# Fitting a minibinder to a DUF4143 domain

A surface that mixes oily side chains with charges of both signs poses a chemical problem: a binder must cover the nonpolar parts without stranding the polar groups beside them. The target here, a DUF4143 domain-containing protein from Spirochaetota, offers such a surface to a helical minibinder of 64 residues. All structures and outcomes below are computed predictions, not measurements.

Target sequence: MRNALAGIQSIAPGTDEYGKAFEHFIYEELRAWLDYHRDDRPLTFWRTQDKKEVDFIVGDGIAIEVKAAELPQYRHLKGLIAIADEATFKHRILVCQAPEPRLSEGIEILPVKAFLEALWADTLIE

Starting binder: MMTIDEKYRRAIRLARRAKAPEGAQLFDELDNIPVDTPENAARIEAILDAMIAISERVLEEREQ

Each round makes replacements in the running best, initially the starting binder, and is judged against it.

## The target helix and the loop before it

Round 1 tries R9Y/D31E. Binder R9 forms a salt bridge with target D85 and a hydrogen bond to the backbone of target I81. Binder D31 bonds to target R75 backbone to backbone and pairs with K78. From what the model says, R9Y/D31E likely has little effect on binding, and it is not kept. The variant's placement is uncertain, so its contacts cannot explain the tie.

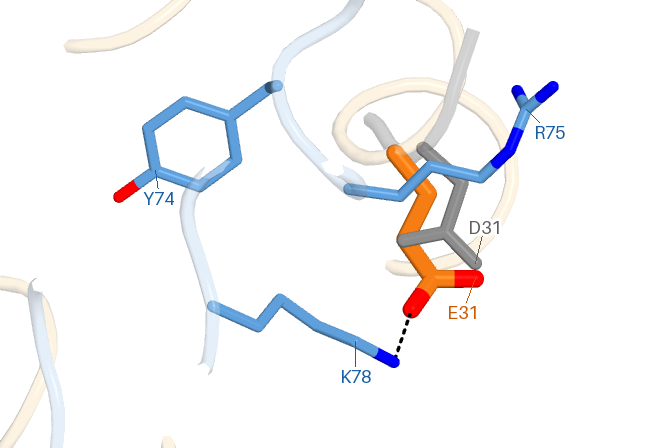
D31E near target Y74, R75 and K78, with the old side chain gray, the new one orange and target residues blue. In every panel, a dashed line is a polar contact in that particular model; only those that persist from model to model count as bonds in the text.

Round 2 tests V35S/I44V. Binder V35 nestles among target P72, Q73, Y74, L77 and I109, while binder I44 touches Y74. The variant's predicted affinity decreases, and no reliable binding geometry emerges. Small, polar serine may fill that largely nonpolar hollow poorly, though both replacements remove carbon.

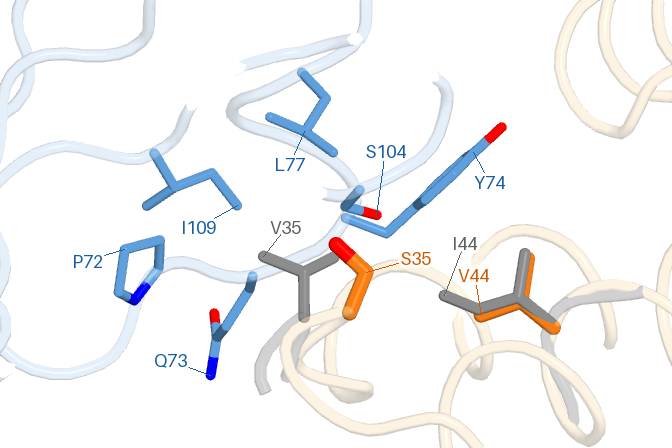
V35S/I44V laid onto the earlier pose, near target Y74, L77 and I109.

Round 3 combines D31Y, at the aspartate beside target R75 and K78, with I44V, next to target Y74. If you make these replacements, predicted binding stays put, as does the running best. Binder Y31 keeps the backbone bond, lies against R75 and K78, and hydrogen-bonds to K78, perhaps making up for the lost salt bridge. Binder V44 still reaches Y74, which points toward V35S as the trouble in round 2.

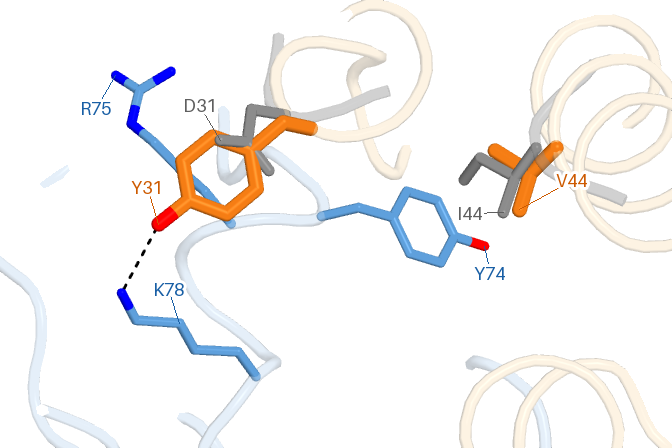
D31Y/I44V with target Y74, R75 and K78.

Round 4 brings L30Y/D36E. Binder L30 rests on target Y74, and binder D36 on target L71 and R102. Under this pair, modelled affinity moves downward. Both side chains grow and might crowd their partners, but the model cannot place the variant well enough to tell.

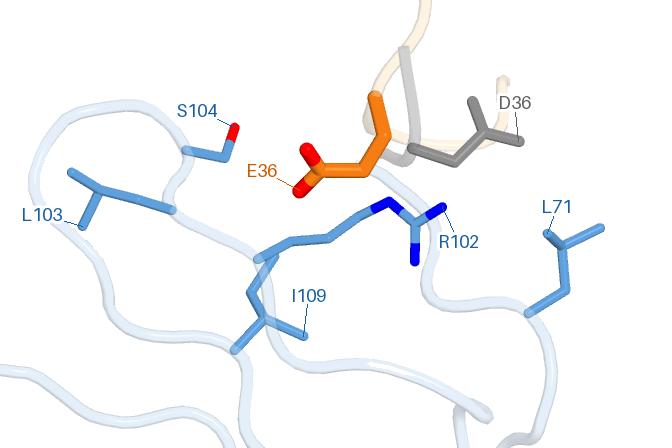
D36E near target L71, R102 and I109.

Round 5 makes D31M/P34F, changing the partner of target K78 and a binder proline that touches target L71. The model says this likely diminishes binding, and leaves the geometry unresolved. Methionine cannot bond to lysine as aspartate or tyrosine can, and losing proline may loosen the binder's loop; either could matter.

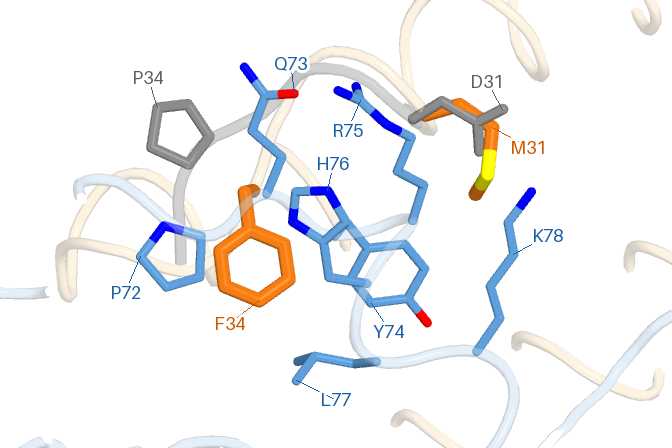
D31M/P34F laid onto the earlier pose, near target Q73, R75 and K78.

Round 6 tries R9F/N32R. Binder R9 pairs with target D85, and binder N32 hydrogen-bonds to target R75. Computed affinity decreases, with no dependable placement. An arginine facing R75 could be repelled, although R9F changes too.

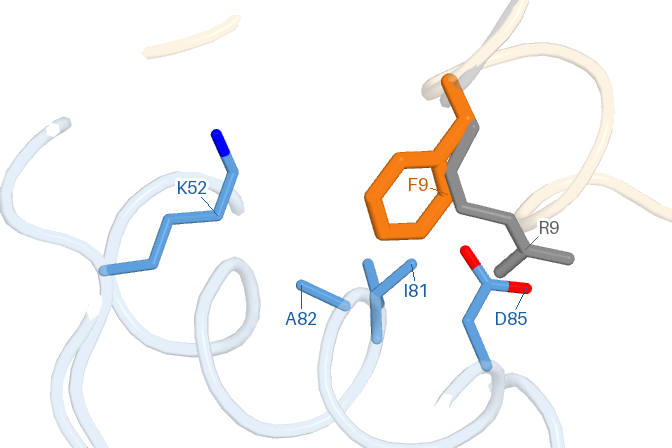
R9F laid onto the earlier pose, near target I81, A82 and D85.

## The binder's first helix and its supports

Round 7 tests D5E/I33V. Binder D5 touches target I81 and forms a salt bridge with R92, close to the like-charged E105. Binder I33 bonds through its backbone to target Y74. With these replacements, predicted binding goes up sharply, and the variant becomes the running best. E5 and V33 keep the favorable contacts, binder Y8 now reaches I81, and binder V35 stops pressing on P72. Glutamate's extra reach may ease the pairing with R92, but the two replacements share the credit.

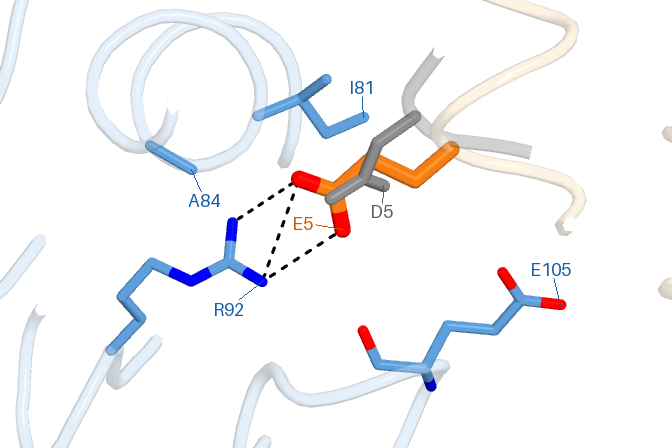
D5E with target I81, R92 and E105.

Round 8 makes Y8F/R9I. Binder Y8 lies across target Y74, K78 and I81, and R9 pairs with target D85. Modelled affinity moves far downward. Two polar groups disappear together, but without a trustworthy structure the cause stays open.

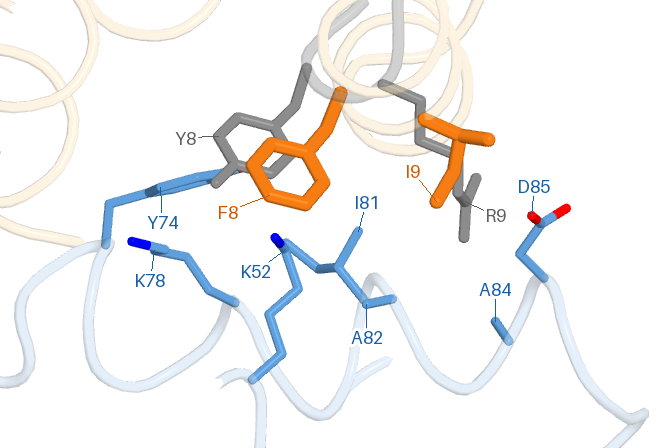
Y8F/R9I near target Y74, K78, I81 and D85.

Round 9 makes M51L alone, in the binder's third helix, with no lasting contact to the target. According to the model, it likely enhances binding, and it is carried forward. L51 stays clear of the target too, so contacts do not explain the gain; leucine may steady the binder's own fold.

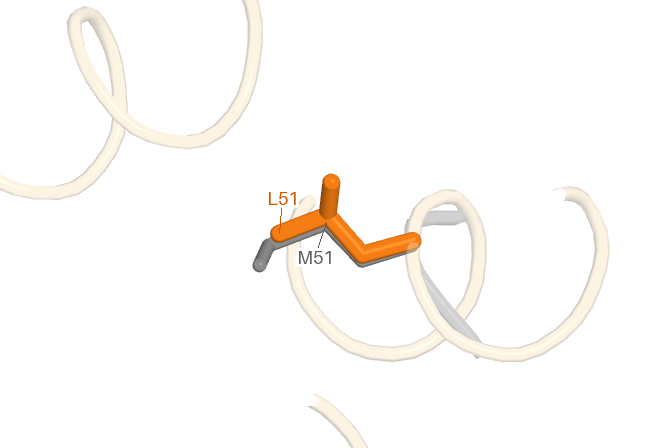
M51L, with no target residue close enough to draw.

## Around target R75, R92 and D85

Round 10 tries N32E/L48R. Binder N32 bonds to target R75, while binder L48 only grazes target Y74. The variant's predicted affinity decreases steeply. Binder E32 bonds to Q73 and pairs with R75, and binder R48 pairs with target E105, yet binder I4 and E5 lose their backbone bonds to E105. The new salt bridges may come at the cost of the first helix's seating.

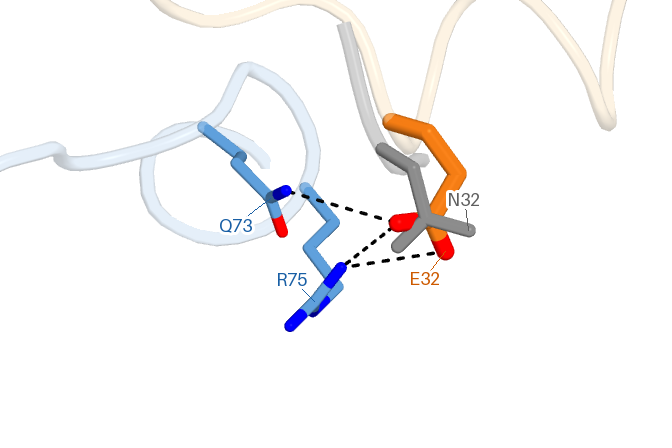
N32E with target Q73 and R75.

Round 11 tests E5Q/Q25R. Binder E5 touches target I81, pairs with R92 and bonds through its backbone to E105; binder Q25 has no regular target partner. Make this change, and predicted binding goes down a long way. Q5 retains only the I81 contact, R25 finds no partner, and binder Y8 and R9 lose their contact with K78 and bond to I81, respectively. Losing the charge facing R92 is a plausible cause.

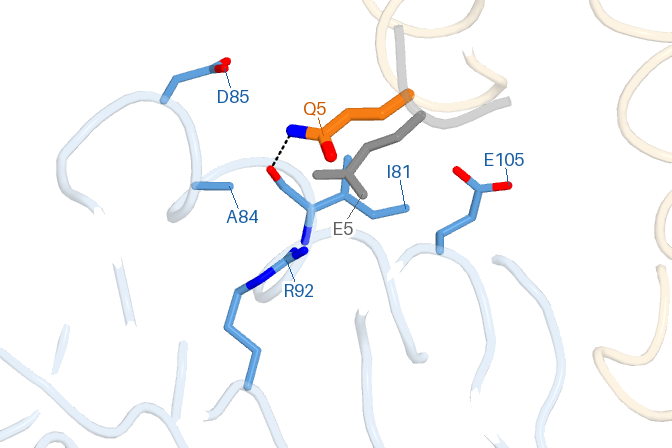
E5Q with target I81, R92 and E105.

Round 12 tries E5Q/N32D, altering the partners of target R92 and R75. Computed affinity moves downward. Binder Q5 hydrogen-bonds to target E105 and binder D32 pairs with R75, but the R92 salt bridge is gone again. Two losses with different companions suggest that position 5 needs its acid.

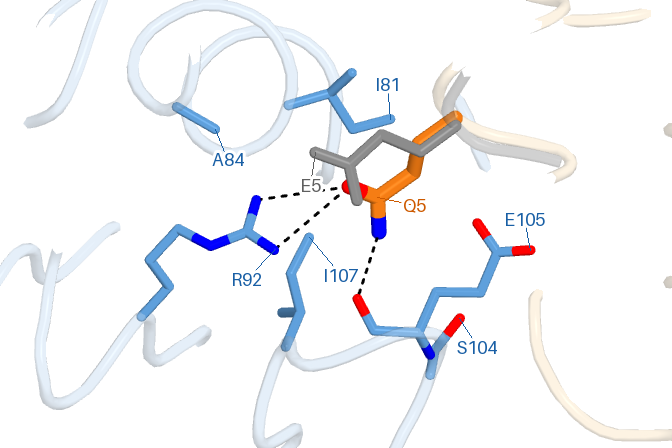
E5Q with target I81, R92, E105 and I107.

Round 13 makes R9N/V35S, replacing the partner of target D85 and the valine seated against target Y74, L77 and I109. The model says this likely diminishes binding greatly, and it cannot settle on a placement. Serine again seems ill-suited to the hollow, though R9N may contribute.

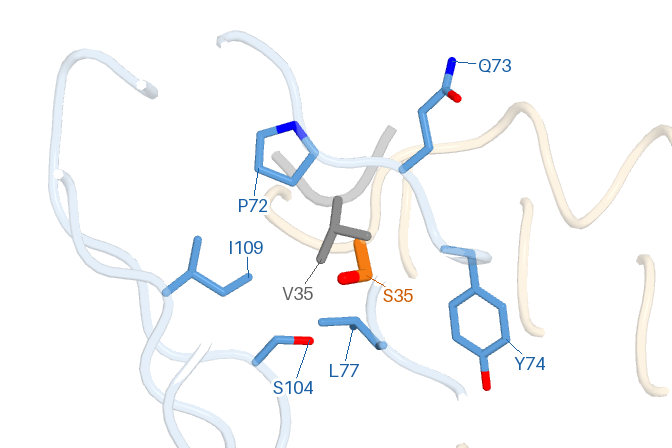
V35S laid onto the earlier pose, near target Y74, L77 and I109.

## From target D50 and K52 to the helix

Round 14 tests M1N/I12D, at two binder residues without persistent target contacts. Predicted affinity increases, making this the running best. Binder D12 forms a salt bridge with target K52, despite the nearby acid D50, and binder Y8 gains contact with K52. N1 finds no partner, so D12 is the likelier contributor, though it is not tested alone.

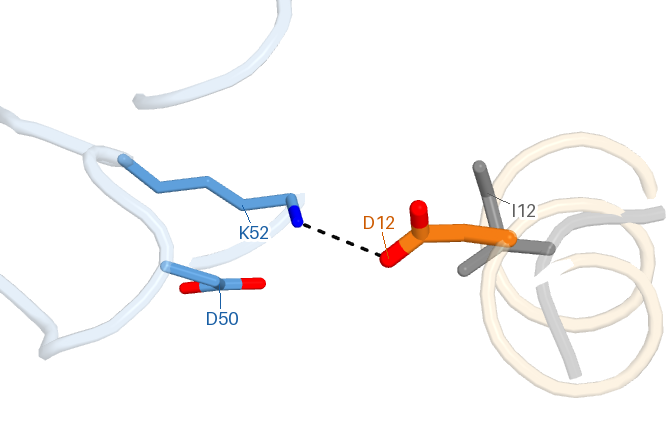
I12D with target D50 and K52.

Round 15 makes Y8F alone, where the binder's ring meets target K52, Y74, K78 and I81. If you remove this hydroxyl, predicted binding stays put, and the running best keeps tyrosine. F8 touches the same residues, suggesting that the ring does the work.

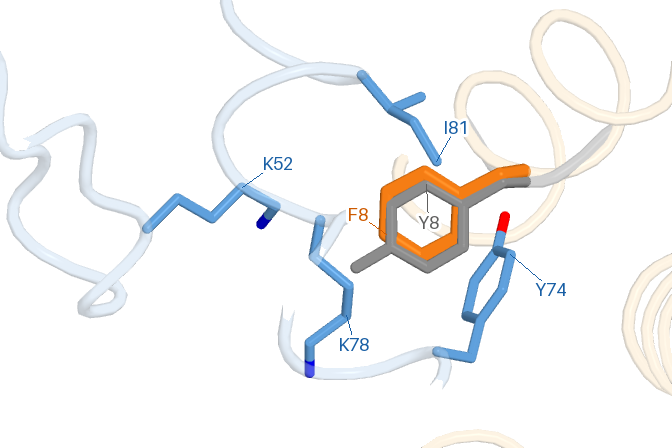
Y8F with target K52, Y74, K78 and I81.

Round 16 tries R16E/V35E. Binder R16 pairs with target D50, and V35 occupies the hollow by target L77 and I109. Under this pair, modelled affinity moves far downward, and the geometry is uncertain. One acid would face another while the second would sit among nonpolar groups, so both are suspect.

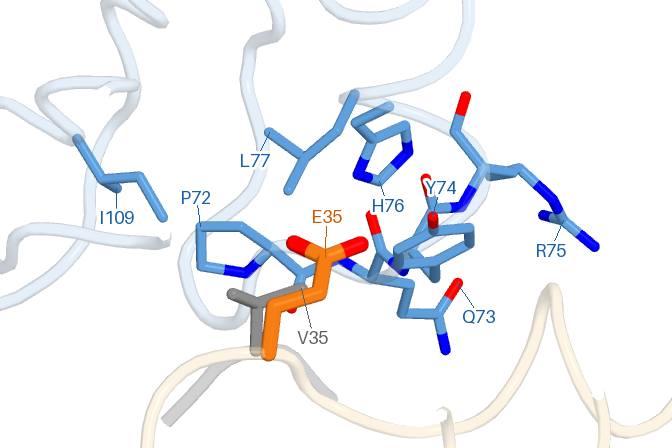
V35E laid onto the earlier pose, near target Y74, L77 and I109.

Round 17 tests D31Q/N32Y, at the binder residues that engage target K78 and R75. By the model's account, this likely diminishes binding substantially. Q31 keeps its backbone bond but loses the K78 salt bridge, and Y32 lies against Q73 and R75 without the hydrogen bond to R75. Binder I4 and E5 also lose their bonds to target E105. Extra surface contact apparently cannot replace these polar links.

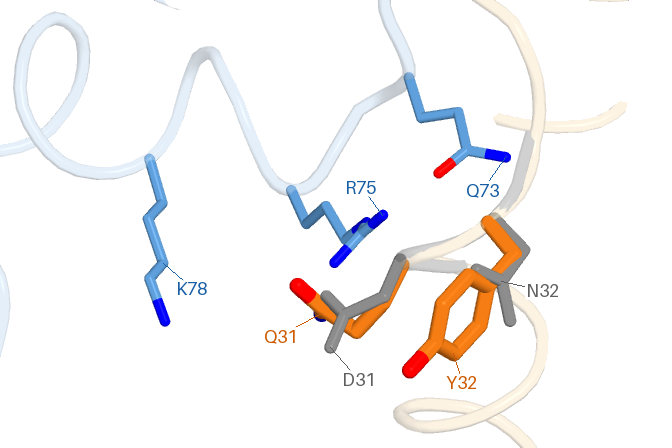
D31Q/N32Y with target Q73, R75 and K78.

Round 18 makes R9I/A24R. Binder R9 bonds to target I81 and D85, while binder A24 has no regular target contact. The variant's predicted affinity increases, and it is kept. I9 rests against I81 and D85, and R24 finds no target partner. Binder R13 pairs with D85 in this design, perhaps making R9 dispensable. Either replacement could supply the gain. Both parts of round 8 have now been tolerated separately, so their effects seem to depend on the surrounding sequence.

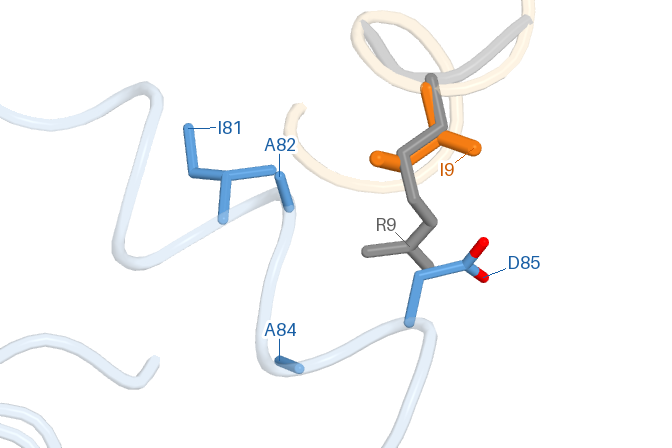
R9I with target I81, A82 and D85.

## The whole interface

The overall best carries M1N/D5E/R9I/I12D/A24R/I33V/M51L. It is predicted to bind far better than the start, with a confidently modelled interface.

Final binder: NMTIEEKYIRADRLARRAKAPEGRQLFDELDNVPVDTPENAARIEAILDALIAISERVLEEREQ

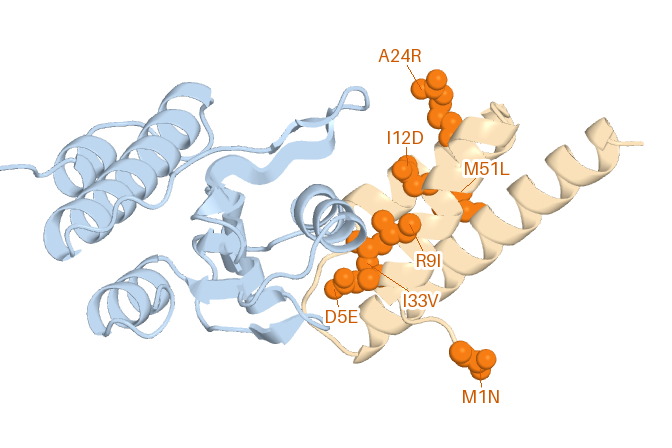
The final complex, with the target pale blue, the binder pale orange and side chains that differ from the start as orange spheres.

The predictions favor a nonpolar center on the binder: valine at 35 against target Y74, L77 and I109, an aromatic ring at 8 across Y74, K78 and I81, and, in the final context, isoleucine at 9 beside I81. Backbone bonds from binder positions 31, 33 and 35 hold target R75, Y74 and P72.

Around that center, they favor matched polar partners: binder E5 for target R92, D12 for K52, R16 for D50, N32 for R75, and aspartate or tyrosine at 31 for K78. Away from the target, leucine is preferred to methionine at binder position 51.

Though the evidence comes from paired replacements, the predictions argue against polar residues at 35, neutralizing E5, reversing the charge at 16, replacing N32, and adding salt bridges at the expense of the first helix's hold on target E105.